A minibinder against a Comamonas protein involved in mRNA turnover and stability

The site on this Comamonas protein, which is involved in mRNA turnover and stability, posed a problem of mixed chemistry. Aliphatic and aromatic side chains lay among loops rich in aspartate and glutamate, so a binder had to cover nonpolar surface while accommodating charges that are costly to take out of water.

Target sequence: MKVSFFWIFSQDEKYPDCCTDIISEDGVDILACLLNDDGGQGYKNSIEWIDYGISKINKVIGNELKDFSWDRDSWGVNLRDDMAVIYSLLDDEYFVTMKINDFYDVLLRWRDFLNEDGENSVVVQK

Starting sequence of the 79-residue binder: MSRKYPKLDKEEAAEFLASGEFKELIAAFFKSPSALNANEDKQELLRLLGINGDVLFEQAESAQEKFVIRQLQRYAKRQ

Predicted starting complex, target first:
């Protein structure tokens, strides 16, 4: 699994982006779609959603929850047992599955990247 | 079909992705895909996507935009 985080500067604005190899059959980077899904509110507002997800993932890993589904605006993730299933809320043919611990680590690193507020470009490889 | 955009090169695809017509198509699709059936201008744009989906996908800069193009392309093919 390879995940890259970086800032894009366009028209005097900046926004975060990522590129992963967690890709659908027709070439859509599904993990990147989930991480970038800020509901149109801007990336800073997504931090609360990410922190909420992190809290629930800990409970699934710790066997305090059997499963948990966590939705953003257009993408969601179902957490059960040792797996995370990332899916589109708009088309049920778009989904990927990954290990819950891998998803948890990526989500923590994405949150940390967003909190740096565009000071660095980061490449994360696992 | 004698449409304005039967086949797009890379520059034309990039121009379309930046257009207000494409942004309006996206908004209409996610609000109510079935409502697109009654809008002739939007149906023309869907045919363009059905023909040019791969070049539009290649020219898209973000993962979310690429996903949107695949969504529209699949919807256009089902019409």
């Amino acid at each position: 699994m390879k995940v890259s985080f970086f800032w894009i500067f366009s028209q005097d604005e900046k926004y975060p982006d990522c590129c992963t190899d967690i890709i659908s059959e027709d070439g859509v980077d599904i993990l990147a779609c989930l991480l970038n899904d800020d509901g149109g509110q801007g990336y800073k507002n997504s931090i609360e959603w990410i922190d909420y997800g992190i809290s629930k993932i800990n409970k699934v890993i710790g066997n305090e929850l059997k499963d948990f589904s966590w939705d953003r605006d257009s993408w969601g993730v179902n957490l059960r047992d040792d797996m995370a299933v990332i899916y589109s809320l708009l088309d049920d043919e778009y989904f990927v599955t990954m290990k819950i611990n891998d998803f948890y680590d990526v989500l923590l690193r994405w949150r940390d990247f967003l909190n740096e507020d565009g000071e660095n470009s980061v490449v994360v490889q696992k | 079909m004698s449409r304005k955009y039967p086949k797009l090169d890379k520059e034309e695809a990039a121009e379309f992705l930046a257009s207000g017509e494409f942004k309006e198509l996206i908004a209409a699709f996610f609000k109510s895909p079935s409502a697109l059936n009654a809008n002739e201008d939007k149906q023309e744009l869907l045919r363009l996507l059905g023909i040019n989906g791969d070049v539009l996908f290649e020219q898209a800069e973000s993962a979310q935009e690429k996903f949107v193009i695949r969504q529209l392309q699949r919807y256009a093919k089902r019409q």

The binder met the site mainly through helix 5, with additions from helices 2 and 4. All structures and binding effects described here were computed, not measured. Each variant was made from, and compared with, the best design up to that point, called the template.

The first variant was Ala63→Asn/Gln64→Arg/Arg74→Thr, all in helix 5. Ala63 had grazed target Asp29, Ala32 and Cys33, Gln64 had brushed Cys33, and Arg74 had formed salt bridges with target Asp91 and Glu93. The predicted verdict was strongly destabilizing for binding. No reliable complex emerged. Loss of the charge pairing was one possible cause, inseparable from the other changes.

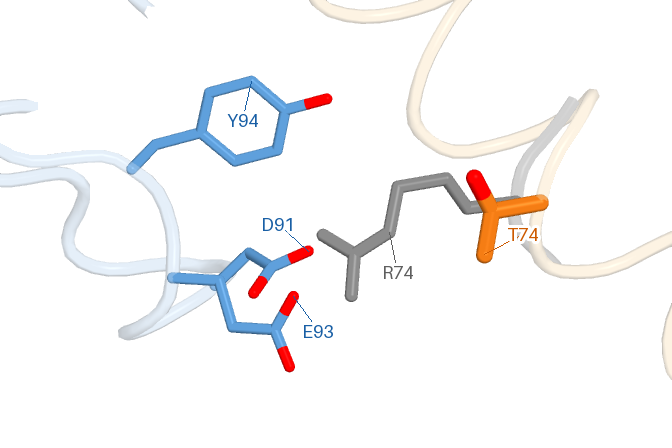
Arg74→Thr overlaid on the template's pose near target Asp91, Glu93 and Tyr94, with the old side chain gray, the new one orange and target residues blue. Dashes in these pictures mark polar contacts in a single prediction; the text follows the consensus of the predictions, so the two can differ.

Gln64→Arg/Arg70→Met/Arg74→Lys altered two of the same positions along with Arg70, which had hydrogen-bonded to the backbone of target Asp26 and rested against Asp26 and Val28. In this mutant, predicted target binding was greatly diminished. The binder could not be placed with confidence, so keeping a positive charge at position 74 was evidently not enough.

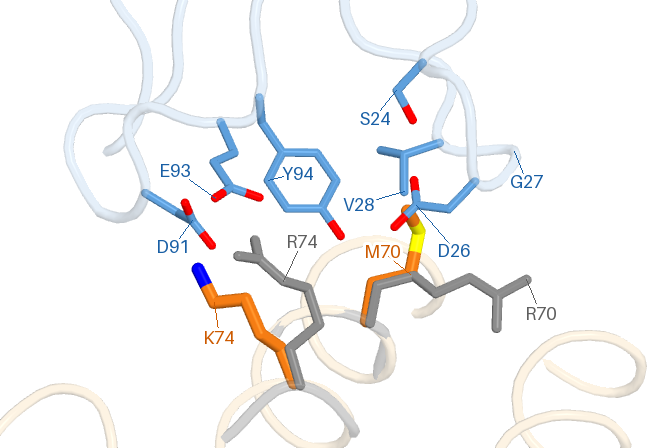
Arg74→Lys and Arg70→Met on the template's pose, with target Asp26, Val28, Asp91 and Glu93.

Phe57→Tyr/Ala63→Gln/Gln71→Ile changed the small Ala63, the helix 4 ring lying on target Gly27, and a helix 5 glutamine lying on target Asp91. Under this variant, interaction with the target was predicted to be heavily disfavoured. No dependable binding mode was found, and the responsible substitution remained unidentified.

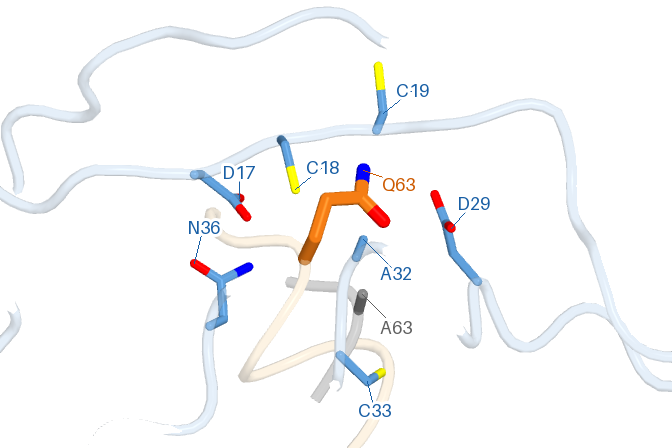
Ala63→Gln with target Asp29, Ala32, Cys33 and Asn36.

Ala63→Glu/Gln64→Lys/Phe67→Gln replaced the light contacts near target Cys33 and also Phe67, whose ring had nestled among target Val28, Trp75, Ser88 and Tyr94. The change was computed to be severely destabilizing for binding, and left no trustworthy pose. A polar amide was probably a poor replacement for a ring on this largely nonpolar patch, though the new charges may also have mattered.

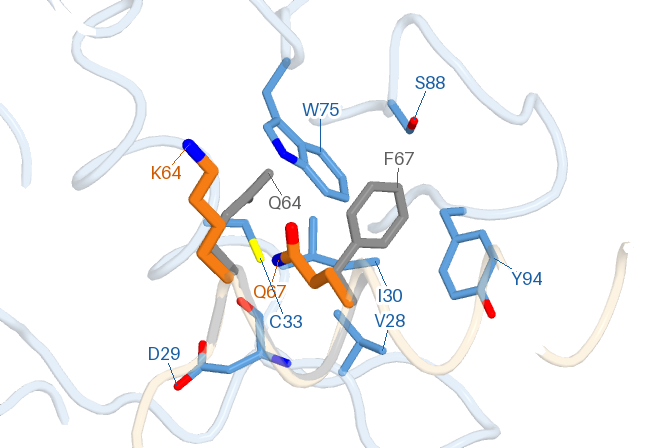
Phe67→Gln and Gln64→Lys on the template's pose, with target Val28, Cys33, Trp75 and Tyr94.

Phe57→Leu/Phe67→Val/Arg74→Trp exchanged the rings over target Gly27 and Trp75, and the arginine paired with target Asp91 and Glu93. Modelled target binding was sharply diminished. The binder's position became uncertain, plausibly because valine covered less surface and tryptophan could not form a salt bridge.

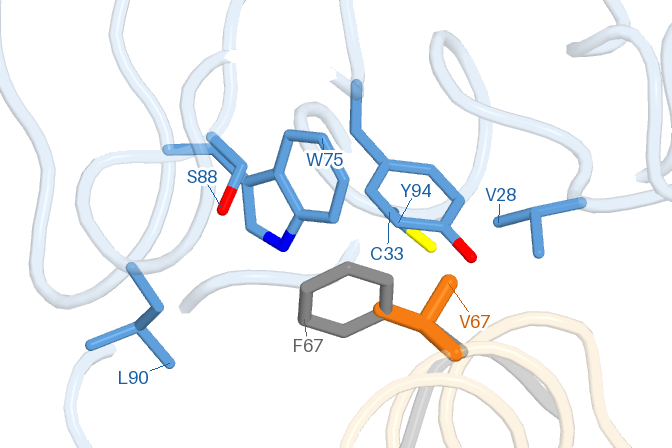
Phe67→Val on the template's pose, among target Val28, Trp75, Ser88 and Tyr94.

Arg70→Asp/Gln71→His/Arg74→Val rewrote the part of helix 5 that had contacted target Asp26, Val28, Asp91 and Glu93. Interaction was predicted to be strongly disfavoured, and no convincing complex formed. Removing positive charges and adding a carboxylate opposite acidic loops likely caused repulsion.

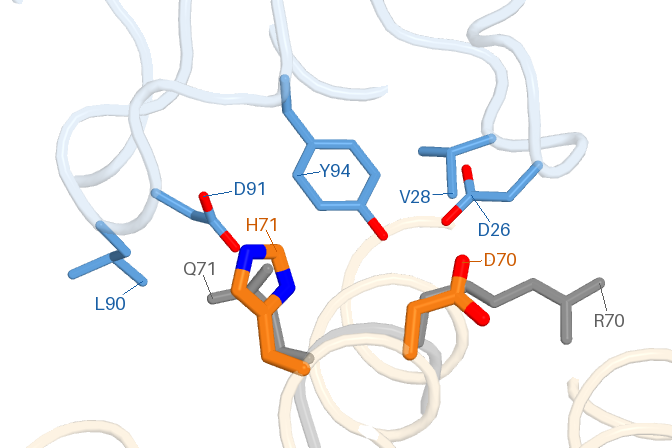
Gln71→His and Arg70→Asp on the template's pose, with target Asp26, Val28, Leu90 and Asp91.

Gln71→Leu was a single substitution at the residue resting against target Asp91. The predicted verdict was stabilizing for binding, and this variant became the template. Leucine kept that contact and also reached target Leu90, although binder Arg74 lost its salt bridge to target Glu93. The added nonpolar packing apparently outweighed that loss.

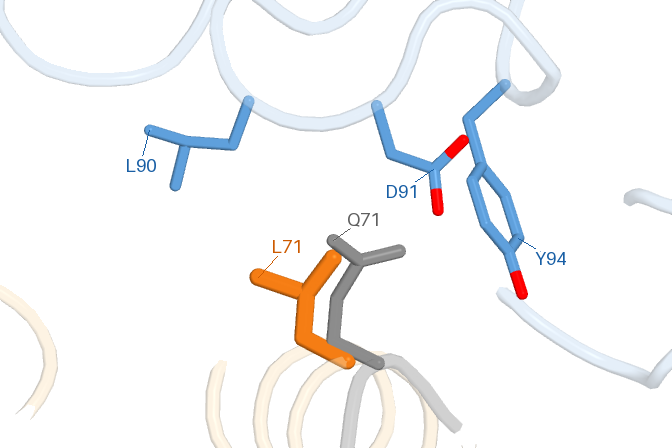
Gln71→Leu with target Leu90, Asp91 and Tyr94.

Phe57→Tyr/Glu61→Gln/Leu71→Phe changed the ring on target Gly27, a loop residue that had skimmed target Asp17, and the newly placed leucine. Predicted target binding was greatly diminished. Tyr57 added a hydrogen bond to the Gly27 backbone, Gln61 made no lasting contact, and Phe71 kept target Asp91 but lost Leu90, which binder Phe67 now touched. A rigid ring may have fitted position 71 poorly, but these contacts did not explain so large a drop.

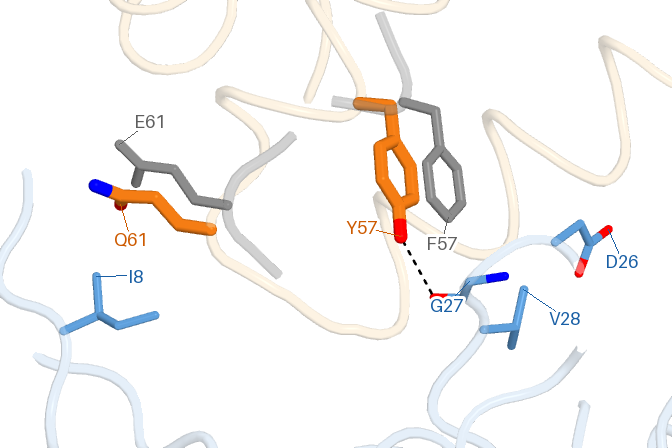
Phe57→Tyr and Glu61→Gln with target Asp26, Gly27 and Val28.

Phe30→Lys replaced a helix 2 ring that had leaned on target Leu90. Under this variant, interaction was predicted to be essentially unaffected, and the template was kept. Lysine only brushed target Asp73, Ser74 and Leu90, while binder Phe67 regained contact with target Ser88. The ring at position 30 therefore seemed dispensable.

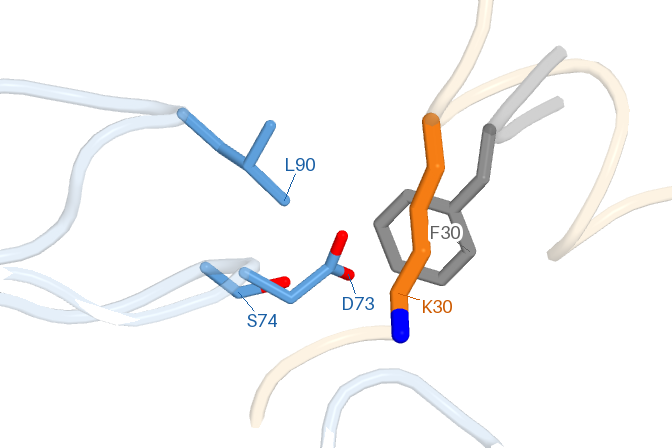
Phe30→Lys with target Asp73, Ser74 and Leu90.

Arg70→Thr shortened the side chain that had bonded to the backbone of target Asp26 and lain against Val28. The change was computed to be strongly destabilizing for binding, with no reliable placement of the binder. This isolated position 70 as important. Threonine presumably lacked the reach to reproduce either arginine's hydrogen bond or its packing.

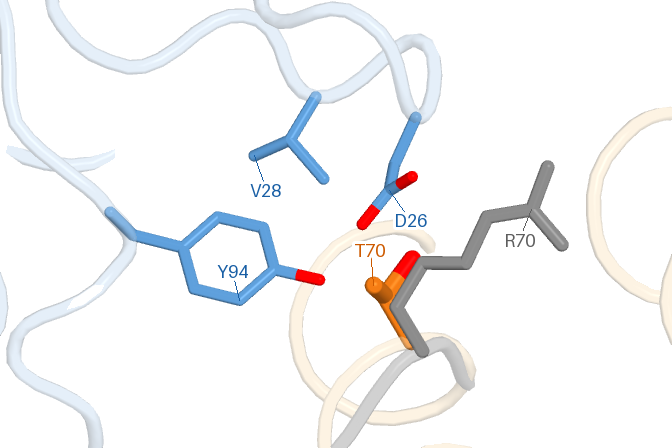
Arg70→Thr with target Asp26, Val28 and Tyr94.

Glu11→Ala/Gln64→Asn/Arg74→Lys came next. Glu11, in helix 1, had no persistent target contact, Gln64 had grazed target Cys33 and Asn36, and Arg74 had paired with target Asp91 while lying against Glu93 and Tyr94. Predicted target binding was enhanced, and all three substitutions joined Leu71 in the template. Asn64 sat against target Cys33 and hydrogen-bonded to its backbone and to Trp75. Lys74 bridged to both Asp91 and Glu93, and binder Phe67 added target Ser88 and Leu90. The shorter side chains probably placed their polar groups better, although no substitution could be credited individually.

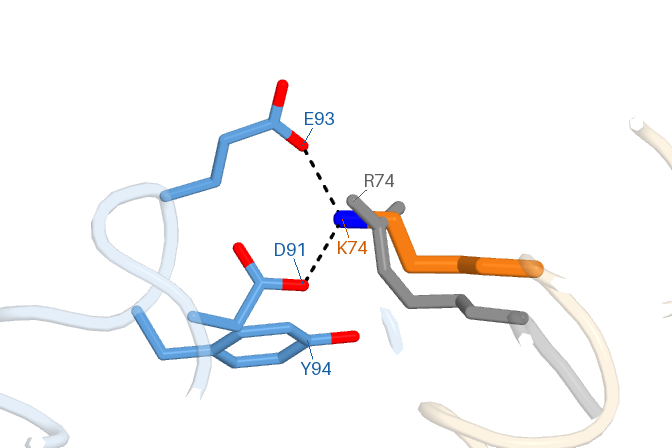
Arg74→Lys with target Asp91, Glu93 and Tyr94.

Ala63→Gly removed a methyl group that now rested on target Ala32 and Cys33. Interaction was predicted to be heavily disfavoured, and the model gave no credible complex. Glycine likely cost both the packing against the target's helix and some rigidity in helix 5, since its flexible backbone makes helices less stable.

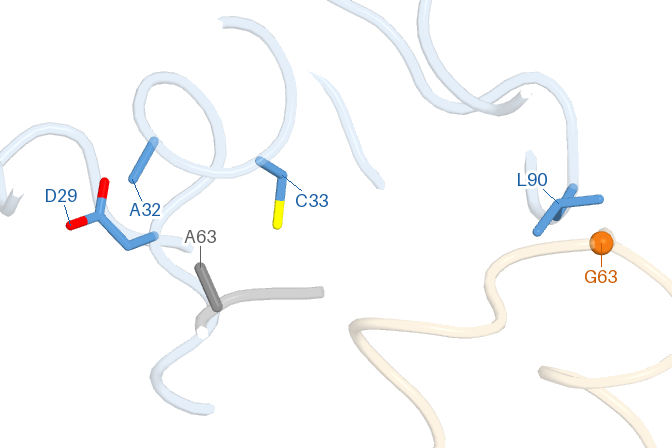
Ala63→Gly on the template's pose, with target Asp29, Ala32 and Cys33.

Phe57→Tyr/Asn64→Thr/Arg70→Ile altered the ring on target Gly27 and Val28, the amide bonded to target Cys33 and Trp75, and the arginine bonded to target Asp26. The predicted verdict was destabilizing for binding. Tyr57 again bonded to the Gly27 backbone, but Thr64 only skimmed target Cys33 and Asn36, and Ile70 lay along Asp26, Gly27 and Val28 without a hydrogen bond. Binder Phe67 traded target Ser88 and Leu90 for Cys33. The lost hydrogen bonds plausibly outweighed tyrosine's gain.

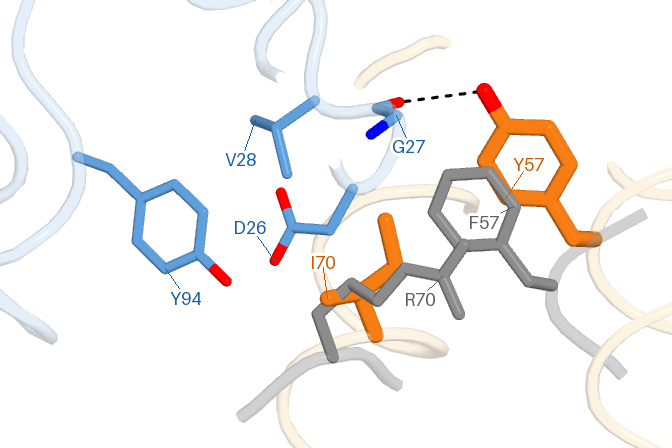
Arg70→Ile and Phe57→Tyr with target Asp26, Gly27 and Val28.

Phe30→Leu/Asn64→Arg/Phe67→Ile replaced the ring on target Leu90, the hydrogen-bonding asparagine and the ring amid target Val28, Trp75 and Tyr94. Modelled target binding was much diminished, and the pose was unresolved. Arginine may have been too long for asparagine's place, and isoleucine unable to match a broad, flat ring.

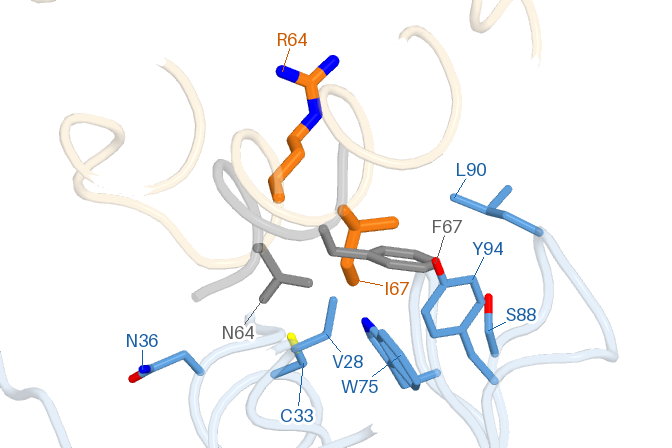
Phe67→Ile and Asn64→Arg on the template's pose, with target Val28, Cys33, Trp75 and Tyr94.

Ile26→Val/Leu71→Ala/Lys74→Arg changed a helix 2 residue without stable target contact, the leucine on target Leu90 and Asp91, and the lysine paired with target Asp91 and Glu93. Interaction was predicted to be disfavoured. Ala71 merely grazed target Asp91 and Tyr94, while Arg74 kept the Asp91 salt bridge but only lay against Glu93 and Tyr94. Thinner packing and reduced charge pairing were the likely costs.

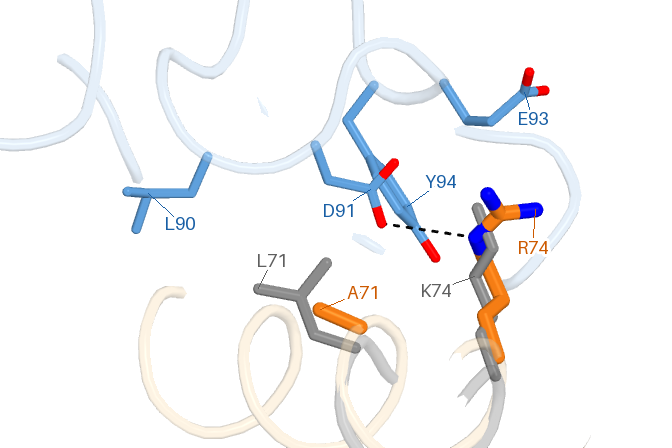
Lys74→Arg and Leu71→Ala with target Leu90, Asp91, Glu93 and Tyr94.

Asn64→Gln/Leu71→Tyr/Lys74→Gly replaced the same leucine and lysine and lengthened the amide bonded to target Cys33 and Trp75. The change was computed to be destabilizing for binding. Gln64 kept the Trp75 bond but lost Cys33, Tyr71 still covered target Leu90 and Asp91, and Gly74 made no persistent contact. The missing backbone bond and salt bridges offered the simplest explanation.

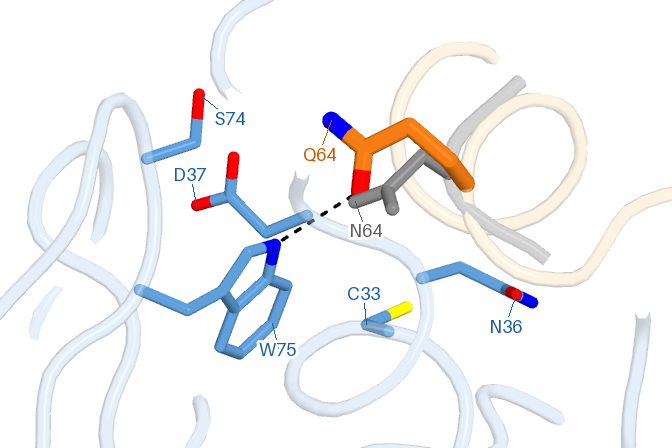
Asn64→Gln with target Cys33, Asn36 and Trp75.

Glu61→Lys/Ala63→Val/Phe67→Tyr reversed a charge near target Asp17, enlarged the residue on target Ala32 and Cys33, and added a hydroxyl to the ring against target Trp75. Predicted target binding was severely diminished, with no dependable pose. Valine's branching or a buried hydroxyl could have been responsible, but neither was tested alone.

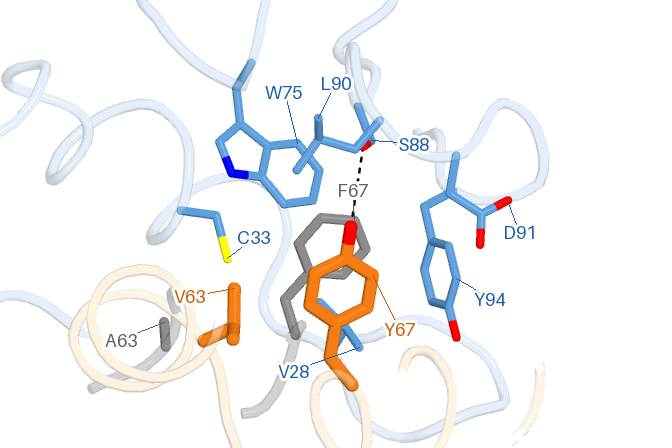
Phe67→Tyr and Ala63→Val with target Val28, Cys33, Trp75 and Tyr94.

Phe30→Ser/Asn64→Asp/Phe67→Val exchanged both rings that had touched target Leu90, along with the asparagine at target Cys33. Interaction was predicted to be strongly disfavoured, and the binder found no well-defined position. Aspartate could not donate a hydrogen bond as asparagine did, and valine probably left the nonpolar patch underfilled.

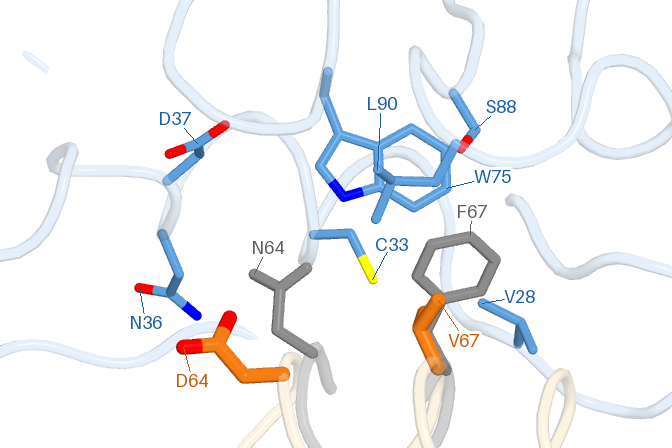
Phe67→Val and Asn64→Asp on the template's pose, with target Val28, Cys33, Asp37 and Trp75.

Phe30→Lys/Ala63→Pro/Arg78→Lys changed the ring on target Leu90, the alanine on target Ala32 and Cys33, and a helix 5 arginine with no lasting target contact. The predicted verdict was stabilizing for binding, and the variant became the template. Lys30 formed a salt bridge with target Asp73 while lying against Leu90, and Pro63 extended alanine's contacts to target Asn36. Binder Leu71 gained target Tyr94, and Phe57 lost target Val28. Proline, often well tolerated near the start of a helix, may have added both surface and rigidity. Phe30→Lys alone had been neutral, but on an earlier template, so the credit could not be divided.

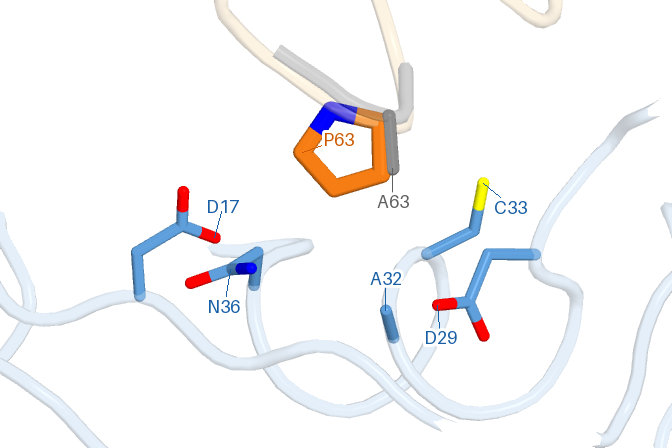
Ala63→Pro with target Asp29, Ala32, Cys33 and Asn36.

That variant was the best design overall, with a confidently modelled interface and predicted binding far better than that of the starting design. It carried Glu11→Ala/Phe30→Lys/Ala63→Pro/Gln64→Asn/Gln71→Leu/Arg74→Lys/Arg78→Lys.

Final sequence: MSRKYPKLDKAEAAEFLASGEFKELIAAFKKSPSALNANEDKQELLRLLGINGDVLFEQAESPNEKFVIRLLQKYAKKQ

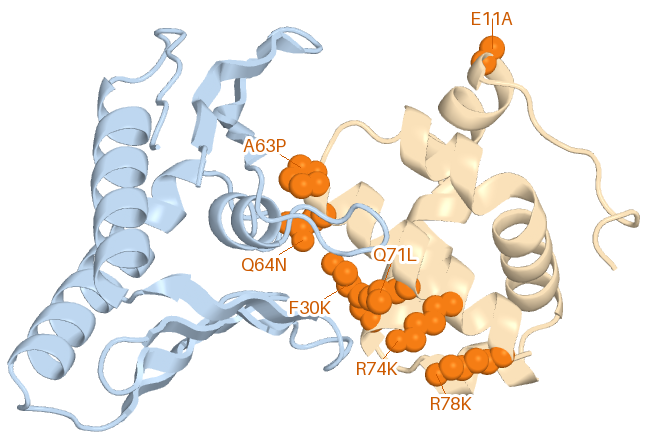
The whole final complex, with the target pale blue, the binder pale orange and side chains that differ from the start as orange spheres.

The predictions favoured a binder helix with a nonpolar centre and well-placed polar groups on either side. At the centre, Phe67 covered target Val28, Trp75, Ser88, Leu90 and Tyr94, and Leu71 extended the packing over Leu90 and Asp91. Toward one end, the models preferred a compact proline or alanine at position 63 against the target's helix, and Asn64 bonding to target Cys33 and Trp75. Toward the other, they preferred long, positive side chains, with Arg70 at the backbone of target Asp26 and Lys74 paired with Asp91 and Glu93. Outside that helix, Phe57 covered target Gly27, and position 30 accepted a lysine near target Asp73.

The clearest things to avoid, each sharply lowering predicted binding on its own, were glycine at binder position 63 and threonine at 70. Combined substitutions argued less directly against replacing Phe67, giving up the amide at 64 or the charge at 74, placing alanine or an aromatic ring at 71, and turning carboxylates toward this acidic surface.